The target is a stress responsive alpha-beta barrel domain protein from Bacillota.

Target sequence: MIQHIVMFKFKESANGKTKAENLREAKEKMMALKDQIPEIQEMEVHFAAEGAAPTNYDYILVSKFNNMEELAIYQKHPAHVAFGKFVTELREPDGRACMDYVL

Starting nanobody, numbered sequentially along the chain: QVQLVESGGGVVQPGRSLRLSCAASGFTFDYFMIGWYRQAPGKQRELVASIVVLFNYNYYADSVKGRFTISRDNSKNTMYLQMNSLKPEDTAVYYCAKVPRRRRGGDYAVWGQGTQVTVSS

Co-folded model of the target and the binder:
């Protein structure tokens, strides 16, 4: 099993919406991918705790895949590509961190 | 009962255009992901273009970017593929498809019967 972890730092506002509104929309759209991409074994999205350091990331994706091949299929999936373009408008340009590890 | 019917295929010379149509019944094209696939002789079926409805985003395979345009007309429940600057390597049977939302949940892809596109010099 592969654990796929991604964190985003969101802009204070984007597309005429606040950070809180954009975080909520990004969570809803990411969770919709769980129903569309069969390679996703598990997926959770969480927001930074109230009172967390303001320099911390705002959004965390915790997901699980059977292996690196299925993770690659997910990453190339048209729906994931569409999400990537969508979230790029909402996050800081250097506001993405990612880690994949073996479970 | 979901049904997809392709039309618009034919034989054309390189550099010409064709427009494929896909009429749907039993569902609306506001489904999550819909698209066009093709299969050349001896090759695996490949995704050519799709509409990712959740994001209103048109996806294209690298081999067709800039030449093909996918669109839909919800009032006619029809999806289209405009194919410009056709090349011999575009020769294939073209299928429209409703892509399953969840394979493990028993949802199934629905395919049309296909329409032949032949690009010959």
């Amino acid at each position: 099993m592969i654990q796929h972890i991604v964190m985003f730092k969101f802009k204070e506002s984007a597309n005429g919406k606040t950070k809180a509104e954009n975080l909520r929309e990004a969570k809803e759209k990411m969770m919709a991918l769980k129903d569309q991409i069969p390679e996703i074994q598990e997926m959770e999205v969480h927001f930074a705790a109230e009172g967390a350091a303001p320099t911390n990331y705002d959004y965390i994706l915790v997901s699980k895949f059977n292996n690196m091949e299925e993770l690659a299929i997910y990453q190339k999936h048209p729906a994931h590509v569409a999400f990537g373009k969508f979230v790029t408008e909402l996050r800081e340009p250097d506001g993405r961190a990612c880690m994949d590890y073996v479970l | 009962q979901v049904q997809l019917v392709e039309s618009g295929g034919g034989v054309v010379q390189p550099g010409r255009s064709l427009r494929l149509s896909c009429a749907a019944s039993g569902f609306t094209f506001d489904y999550f992901m819909i698209g066009w696939y093709r299969q050349a002789p001896g090759k695996q079926r490949e995704l050519v273009a799709s509409i990712v409805v959740l994001f209103n985003y048109n996806y294209y395979a690298d081999s067709v970017k800039g030449r093909f345009t996918i669109s839909r007309d919800n009032s006619k429940n029809t999806m289209y593929l405009q194919m410009n600057s056709l090349k011999p390597e575009d020769t294939a049977v073209y299928y429209c498809a409703k892509v399953p939302r969840r394979r493990r949940g028993g949802d199934y892809a629905v395919w049309g019967q296909g329409t032949q596109v032949t690009v010959s010099s």

All structures and effects on binding here are computed from a model's assessment of the interface, not measured.

Trial 1 makes the swap R103S in the binder's CDR3, where Arg103 grazes the target's Pro38. It is predicted to be tolerated, without gain, so the starting design remains the baseline, the best design so far. Ser103 just reaches target Asp35, and neither side chain seems to contribute much.

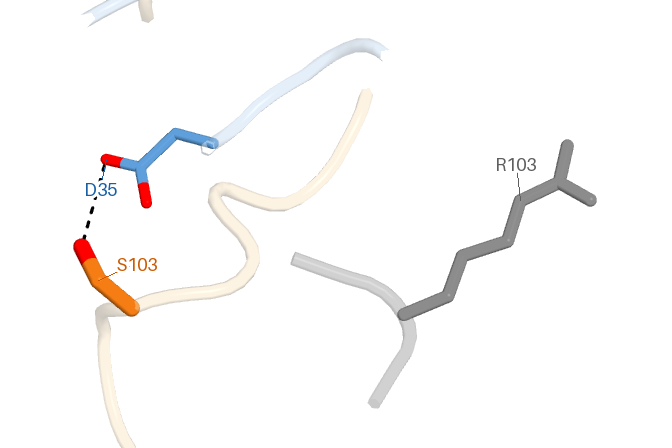
R103S near target Asp35, with the old binder laid onto the new pose, the old side chain gray, the new one orange and the target blue. In every panel, a dashed line is a polar contact in that particular model; the description keeps to bonds found in a majority of the models.

Trial 2 tests F55V in CDR2, where Phe55 rests against target Lys29, Ala82, Phe83 and Phe86. The swap is predicted to destabilize the complex severely. The binder can no longer be placed reliably, perhaps because valine is too short to fill this largely hydrophobic site.

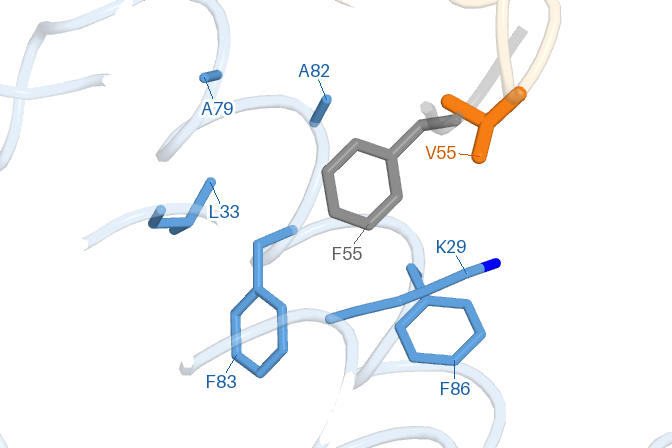
F55V laid onto the earlier pose, with target Lys29, Ala82, Phe83 and Phe86.

Trial 3 introduces Y59W at a CDR2 tyrosine lying against target Pro78 and Val81. It comes out ahead in the prediction and becomes the baseline. Trp59 keeps both partners, although the binder's framework Leu47 loses contact with Pro78. The larger ring probably covers this nonpolar patch more fully.

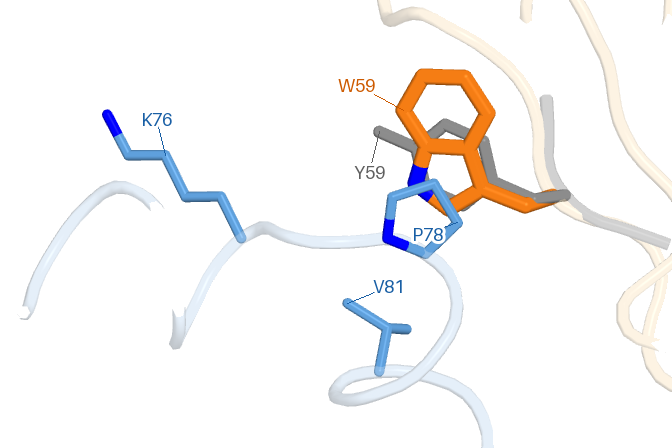
Y59W with target Lys76, Pro78 and Val81.

Trial 4 moves to CDR1 with M33W, replacing a methionine that touches target His77 and Pro78. The predicted effect is negative, and Met33 stays. Trp33 holds Pro78 but loses His77, suggesting that a flexible chain fits here better than a rigid ring.

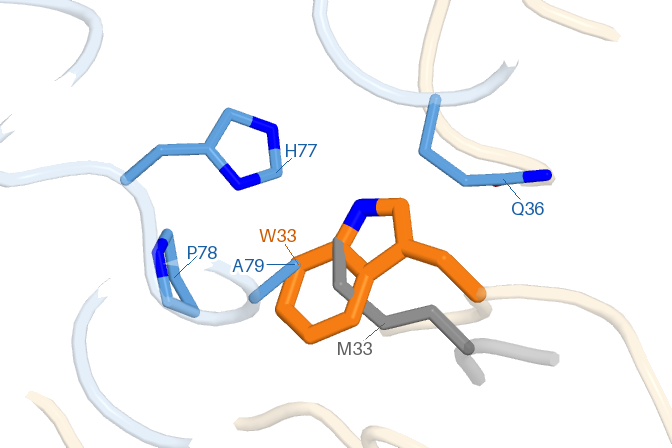
M33W with target Gln36, His77, Pro78 and Ala79.

Trial 5 is V99S, at a CDR3 valine in marginal contact with target Gln36. The swap is predicted to be advantageous and joins the baseline. Ser99 also only skims Gln36, while the binder's Arg102 loses its packing against target Pro38. These contacts do not explain the gain.

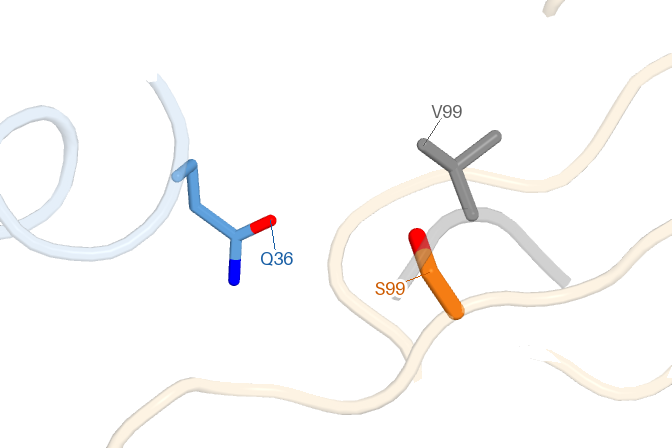
V99S beside target Gln36.

In trial 6, F32L replaces a CDR1 ring that nestles against target Ala32, Leu33, Gln36 and Ala79. The variant comes out behind in the prediction. Leu32 retains only a faint touch on Gln36. Elsewhere, binder Arg103 gains a salt bridge to target Asp35 but also presses against the like-charged Lys34. Lost aromatic packing is the likeliest cost.

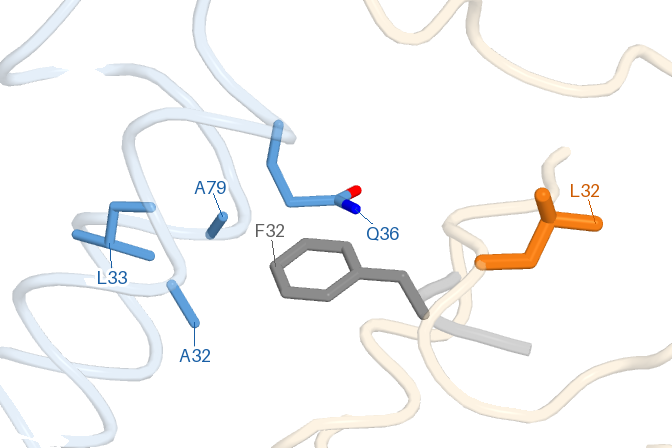
F32L with target Ala32, Leu33, Gln36 and Ala79.

Trial 7 combines S50I/R102N. Ser50 in CDR2 brushes target Pro78, and Arg102 in CDR3 forms a salt bridge with target Asp35. The pair is predicted to be damaging. Ile50 settles against Pro78, but Asn102 makes only light contact with Asp35 and Gln36. Losing the charge pair may outweigh the added packing, though neither swap is tested alone.

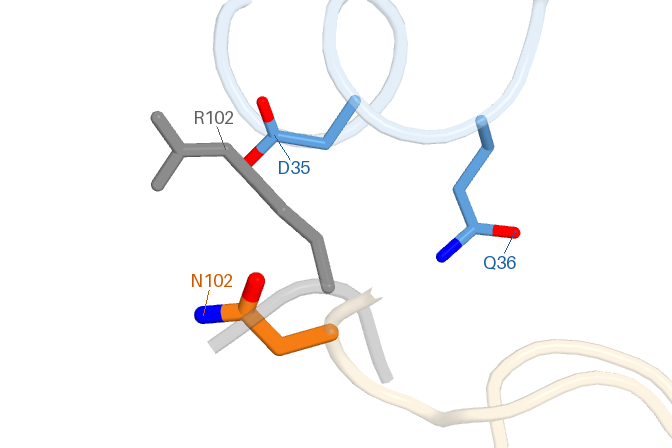
R102N with target Asp35 and Gln36.

Trial 8 applies Y108E to a CDR3 residue with no persistent target contact. The predicted effect is neutral, and the baseline stands. Glu108 also stays clear of the target. Binder Arg102 gains a backbone hydrogen bond with target Asp35 while binder Pro100 loses one to Gln36, changes that may cancel.

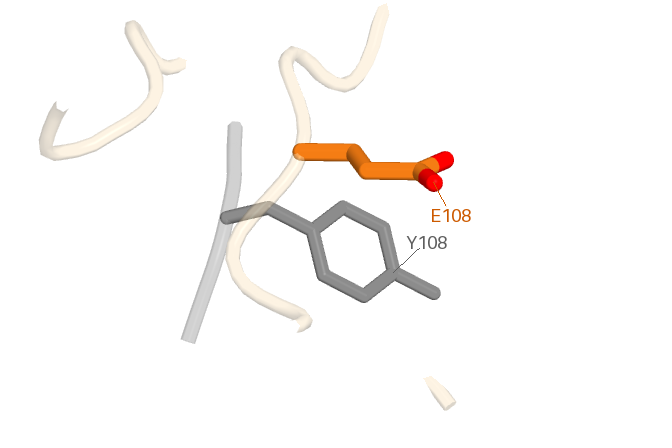
Y108E, with no target residue close enough to draw.

Trial 9 tests Y57F/Y108E. Tyr57 in CDR2 lies along target Val81, Ala82 and Lys85, while Tyr108 has no regular partner. Together the swaps are predicted to stabilize the complex, and both enter the baseline. Phe57 keeps the same neighbors, and the backbone bond from binder Arg102 to target Asp35 appears again. Since Y108E alone is neutral, the gain probably depends on Y57F, which removes a hydroxyl from a mostly nonpolar contact.

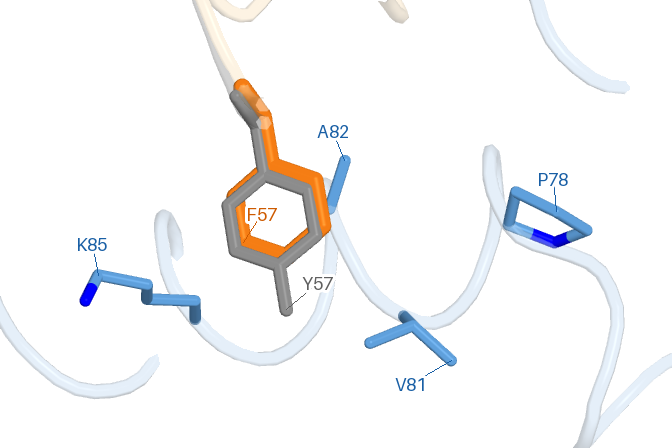
Y57F with target Pro78, Val81, Ala82 and Lys85.

Trial 10 makes S99D at the serine that skims target Gln36. This is predicted to destabilize the complex, so Ser99 stays. Asp99 touches Gln36 just as lightly, but binder Arg102 loses its backbone bond to target Asp35. The added charge may shift CDR3.

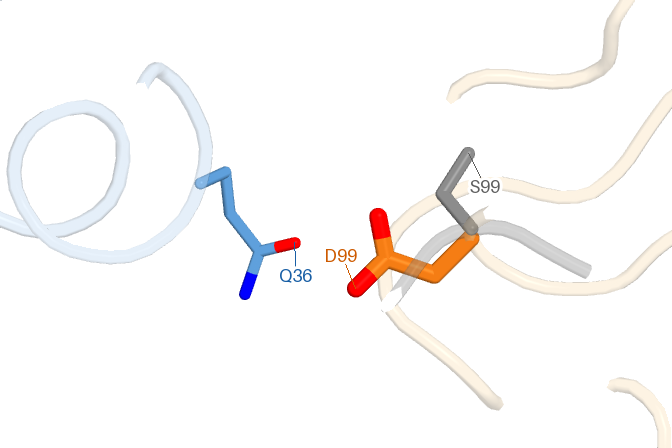
S99D beside target Gln36.

In trial 11, D107V changes a CDR3 aspartate that makes no lasting contact with the target. It falls behind the baseline in the prediction. Val107 finds no partner either, so the contacts offer no explanation, though an effect on loop shape is possible.

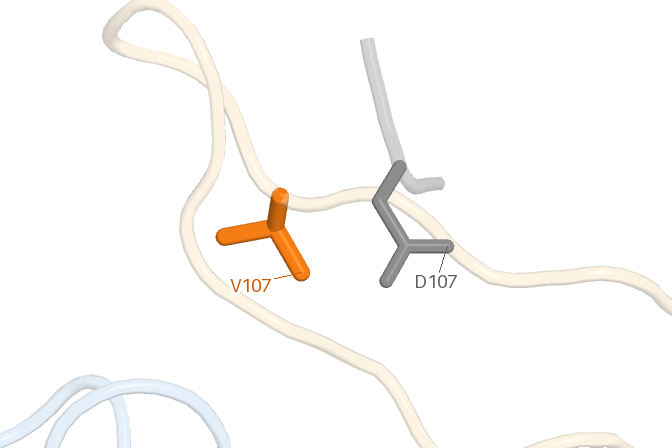
D107V, with the old binder laid onto the new pose and no target residue near enough to show.

Trial 12 pairs W59Y/G105P. Trp59 covers target Pro78 and Val81, while Gly105 in CDR3 has no consistent contact. The predicted effect is strongly negative. Tyr59 meets the same residues, and Pro105 remains off the target. Undoing the swap from trial 3 probably costs something, and proline may also restrict the loop, but their shares cannot be separated.

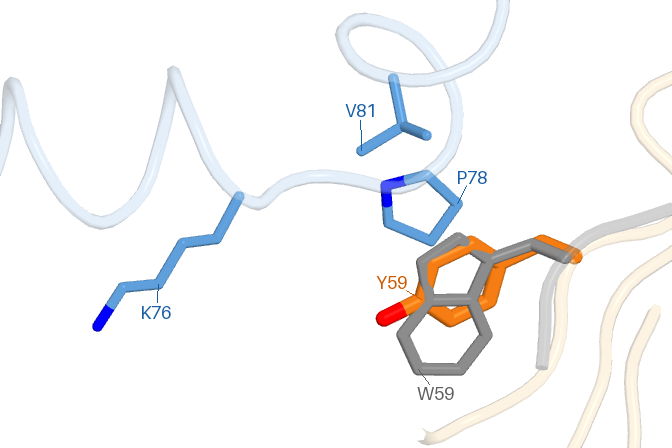
W59Y with target Lys76, Pro78 and Val81.

Trial 13 introduces F55Y, at a ring now surrounded by target Lys29, Leu33, Ala82, Phe83 and Phe86. The swap is predicted to be highly damaging. No dependable binding arrangement emerges. Tyrosine adds only a hydroxyl, so the site may lack either room or a hydrogen-bond partner for it.

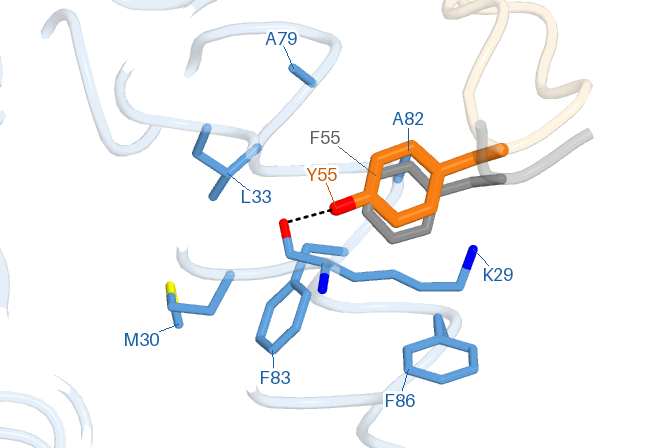
F55Y with target Lys29, Met30, Leu33, Ala82, Phe83 and Phe86.

Trial 14 makes S50N/R102L. Ser50 brushes target Pro78. Arg102 leans on target Asp35, pairs with it backbone to backbone, and hydrogen bonds to the backbone of Ile40. In the prediction, the variant comes out behind. Asn50 still scarcely reaches Pro78. Leu102 keeps the Asp35 backbone bond and spreads along Asp35 to Pro38, but loses the Ile40 bond. In the binder's CDR1, Met33 gains target Gln36 while Phe32 loses Gln36 and Ala79. These losses may outweigh the new packing, and either swap could be responsible.

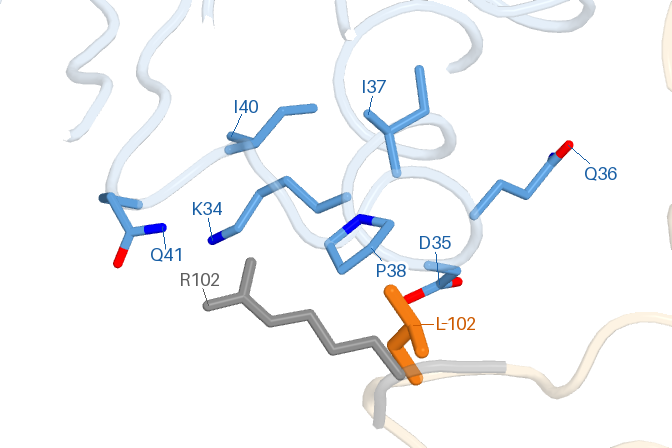
R102L with target Asp35, Gln36, Ile37, Pro38 and Ile40.

Trial 15 tests W59F at the tryptophan over target Pro78 and Val81. The predicted effect is negative, and Trp59 is kept. Phe59 touches the same residues. With both phenylalanine and tyrosine trailing tryptophan, ring size seems to matter more than shedding a hydroxyl.

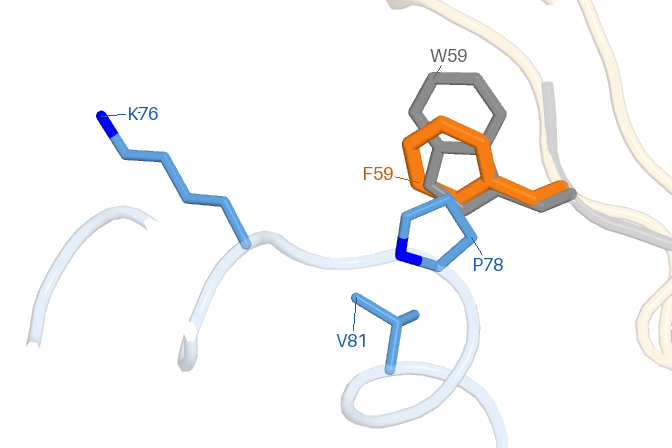
W59F with target Lys76, Pro78 and Val81.

Trial 16 combines S50T/F55R, changing the serine near target Pro78 and the ring held among target Lys29, Leu33, Ala82, Phe83 and Phe86. The pair is predicted to destabilize the complex greatly. The binder's placement is too uncertain to read contacts from. A charge in the hydrophobic site, next to Lys29, is a plausible cause, though S50T may contribute.

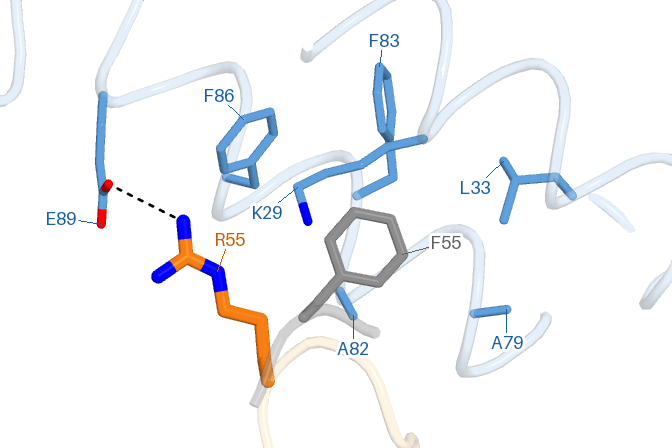
F55R with target Lys29, Leu33, Phe83, Phe86 and Glu89.

Trial 17 applies F55A/R101H. Phe55 occupies that same site, and Arg101 in CDR3 lightly touches target Asp35 and Gln36. The variant comes out far behind in the prediction. The model finds no trustworthy pose. Removing the ring probably leaves a gap, consistent with F55V, but the role of R101H is unresolved.

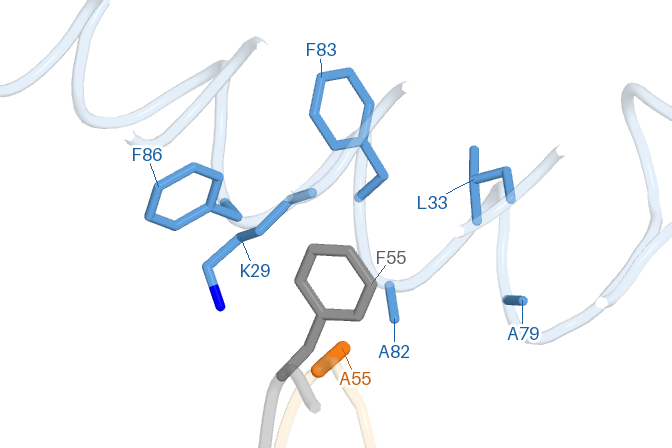
F55A with target Lys29, Leu33, Ala82, Phe83 and Phe86.

The best design overall is the baseline from trial 9, carrying Y57F/Y59W/V99S/Y108E. It comes out far ahead of the starting nanobody in the prediction, and its interface is modelled with moderate confidence.

Final sequence: QVQLVESGGGVVQPGRSLRLSCAASGFTFDYFMIGWYRQAPGKQRELVASIVVLFNFNWYADSVKGRFTISRDNSKNTMYLQMNSLKPEDTAVYYCAKSPRRRRGGDEAVWGQGTQVTVSS

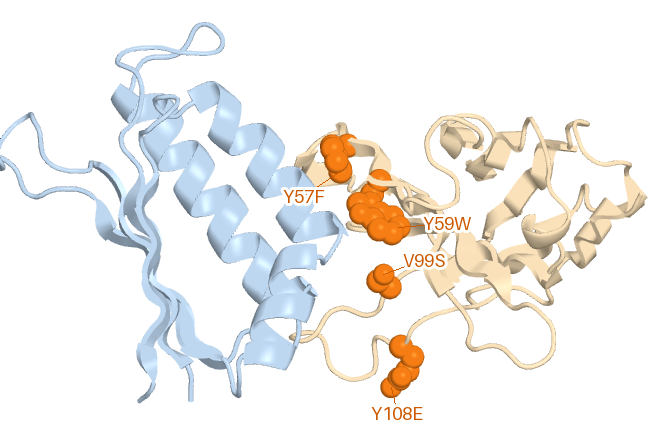
The final complex, with the target pale blue, the binder pale orange and side chains that differ from the start as orange spheres.

Against this target, the predictions favor a binder whose CDR2 lays aromatic rings along the helix running from Pro78 to Phe86. Binder position 55 looks the most demanding: it calls for phenylalanine, and every variant with a smaller, hydroxylated or charged residue there fares far worse. Tryptophan is preferred at 59, and probably phenylalanine at 57. In CDR1, the ring of Phe32 and the flexible Met33 extend the packing, and are favored over leucine and tryptophan respectively.

In CDR3, the predictions favor polar contacts, with Arg102 bonding to target Asp35 and Ile40, and the Pro100 backbone to target Gln36. Serine is preferred to valine or aspartate at binder position 99, while 103 and 108 tolerate the swaps tried. Beyond leaving Phe55 alone, the predictions argue against valine at 107, despite its lack of steady contacts, and for caution with proline at 105 or replacements of Ser50 and Arg102, which are tested only in pairs.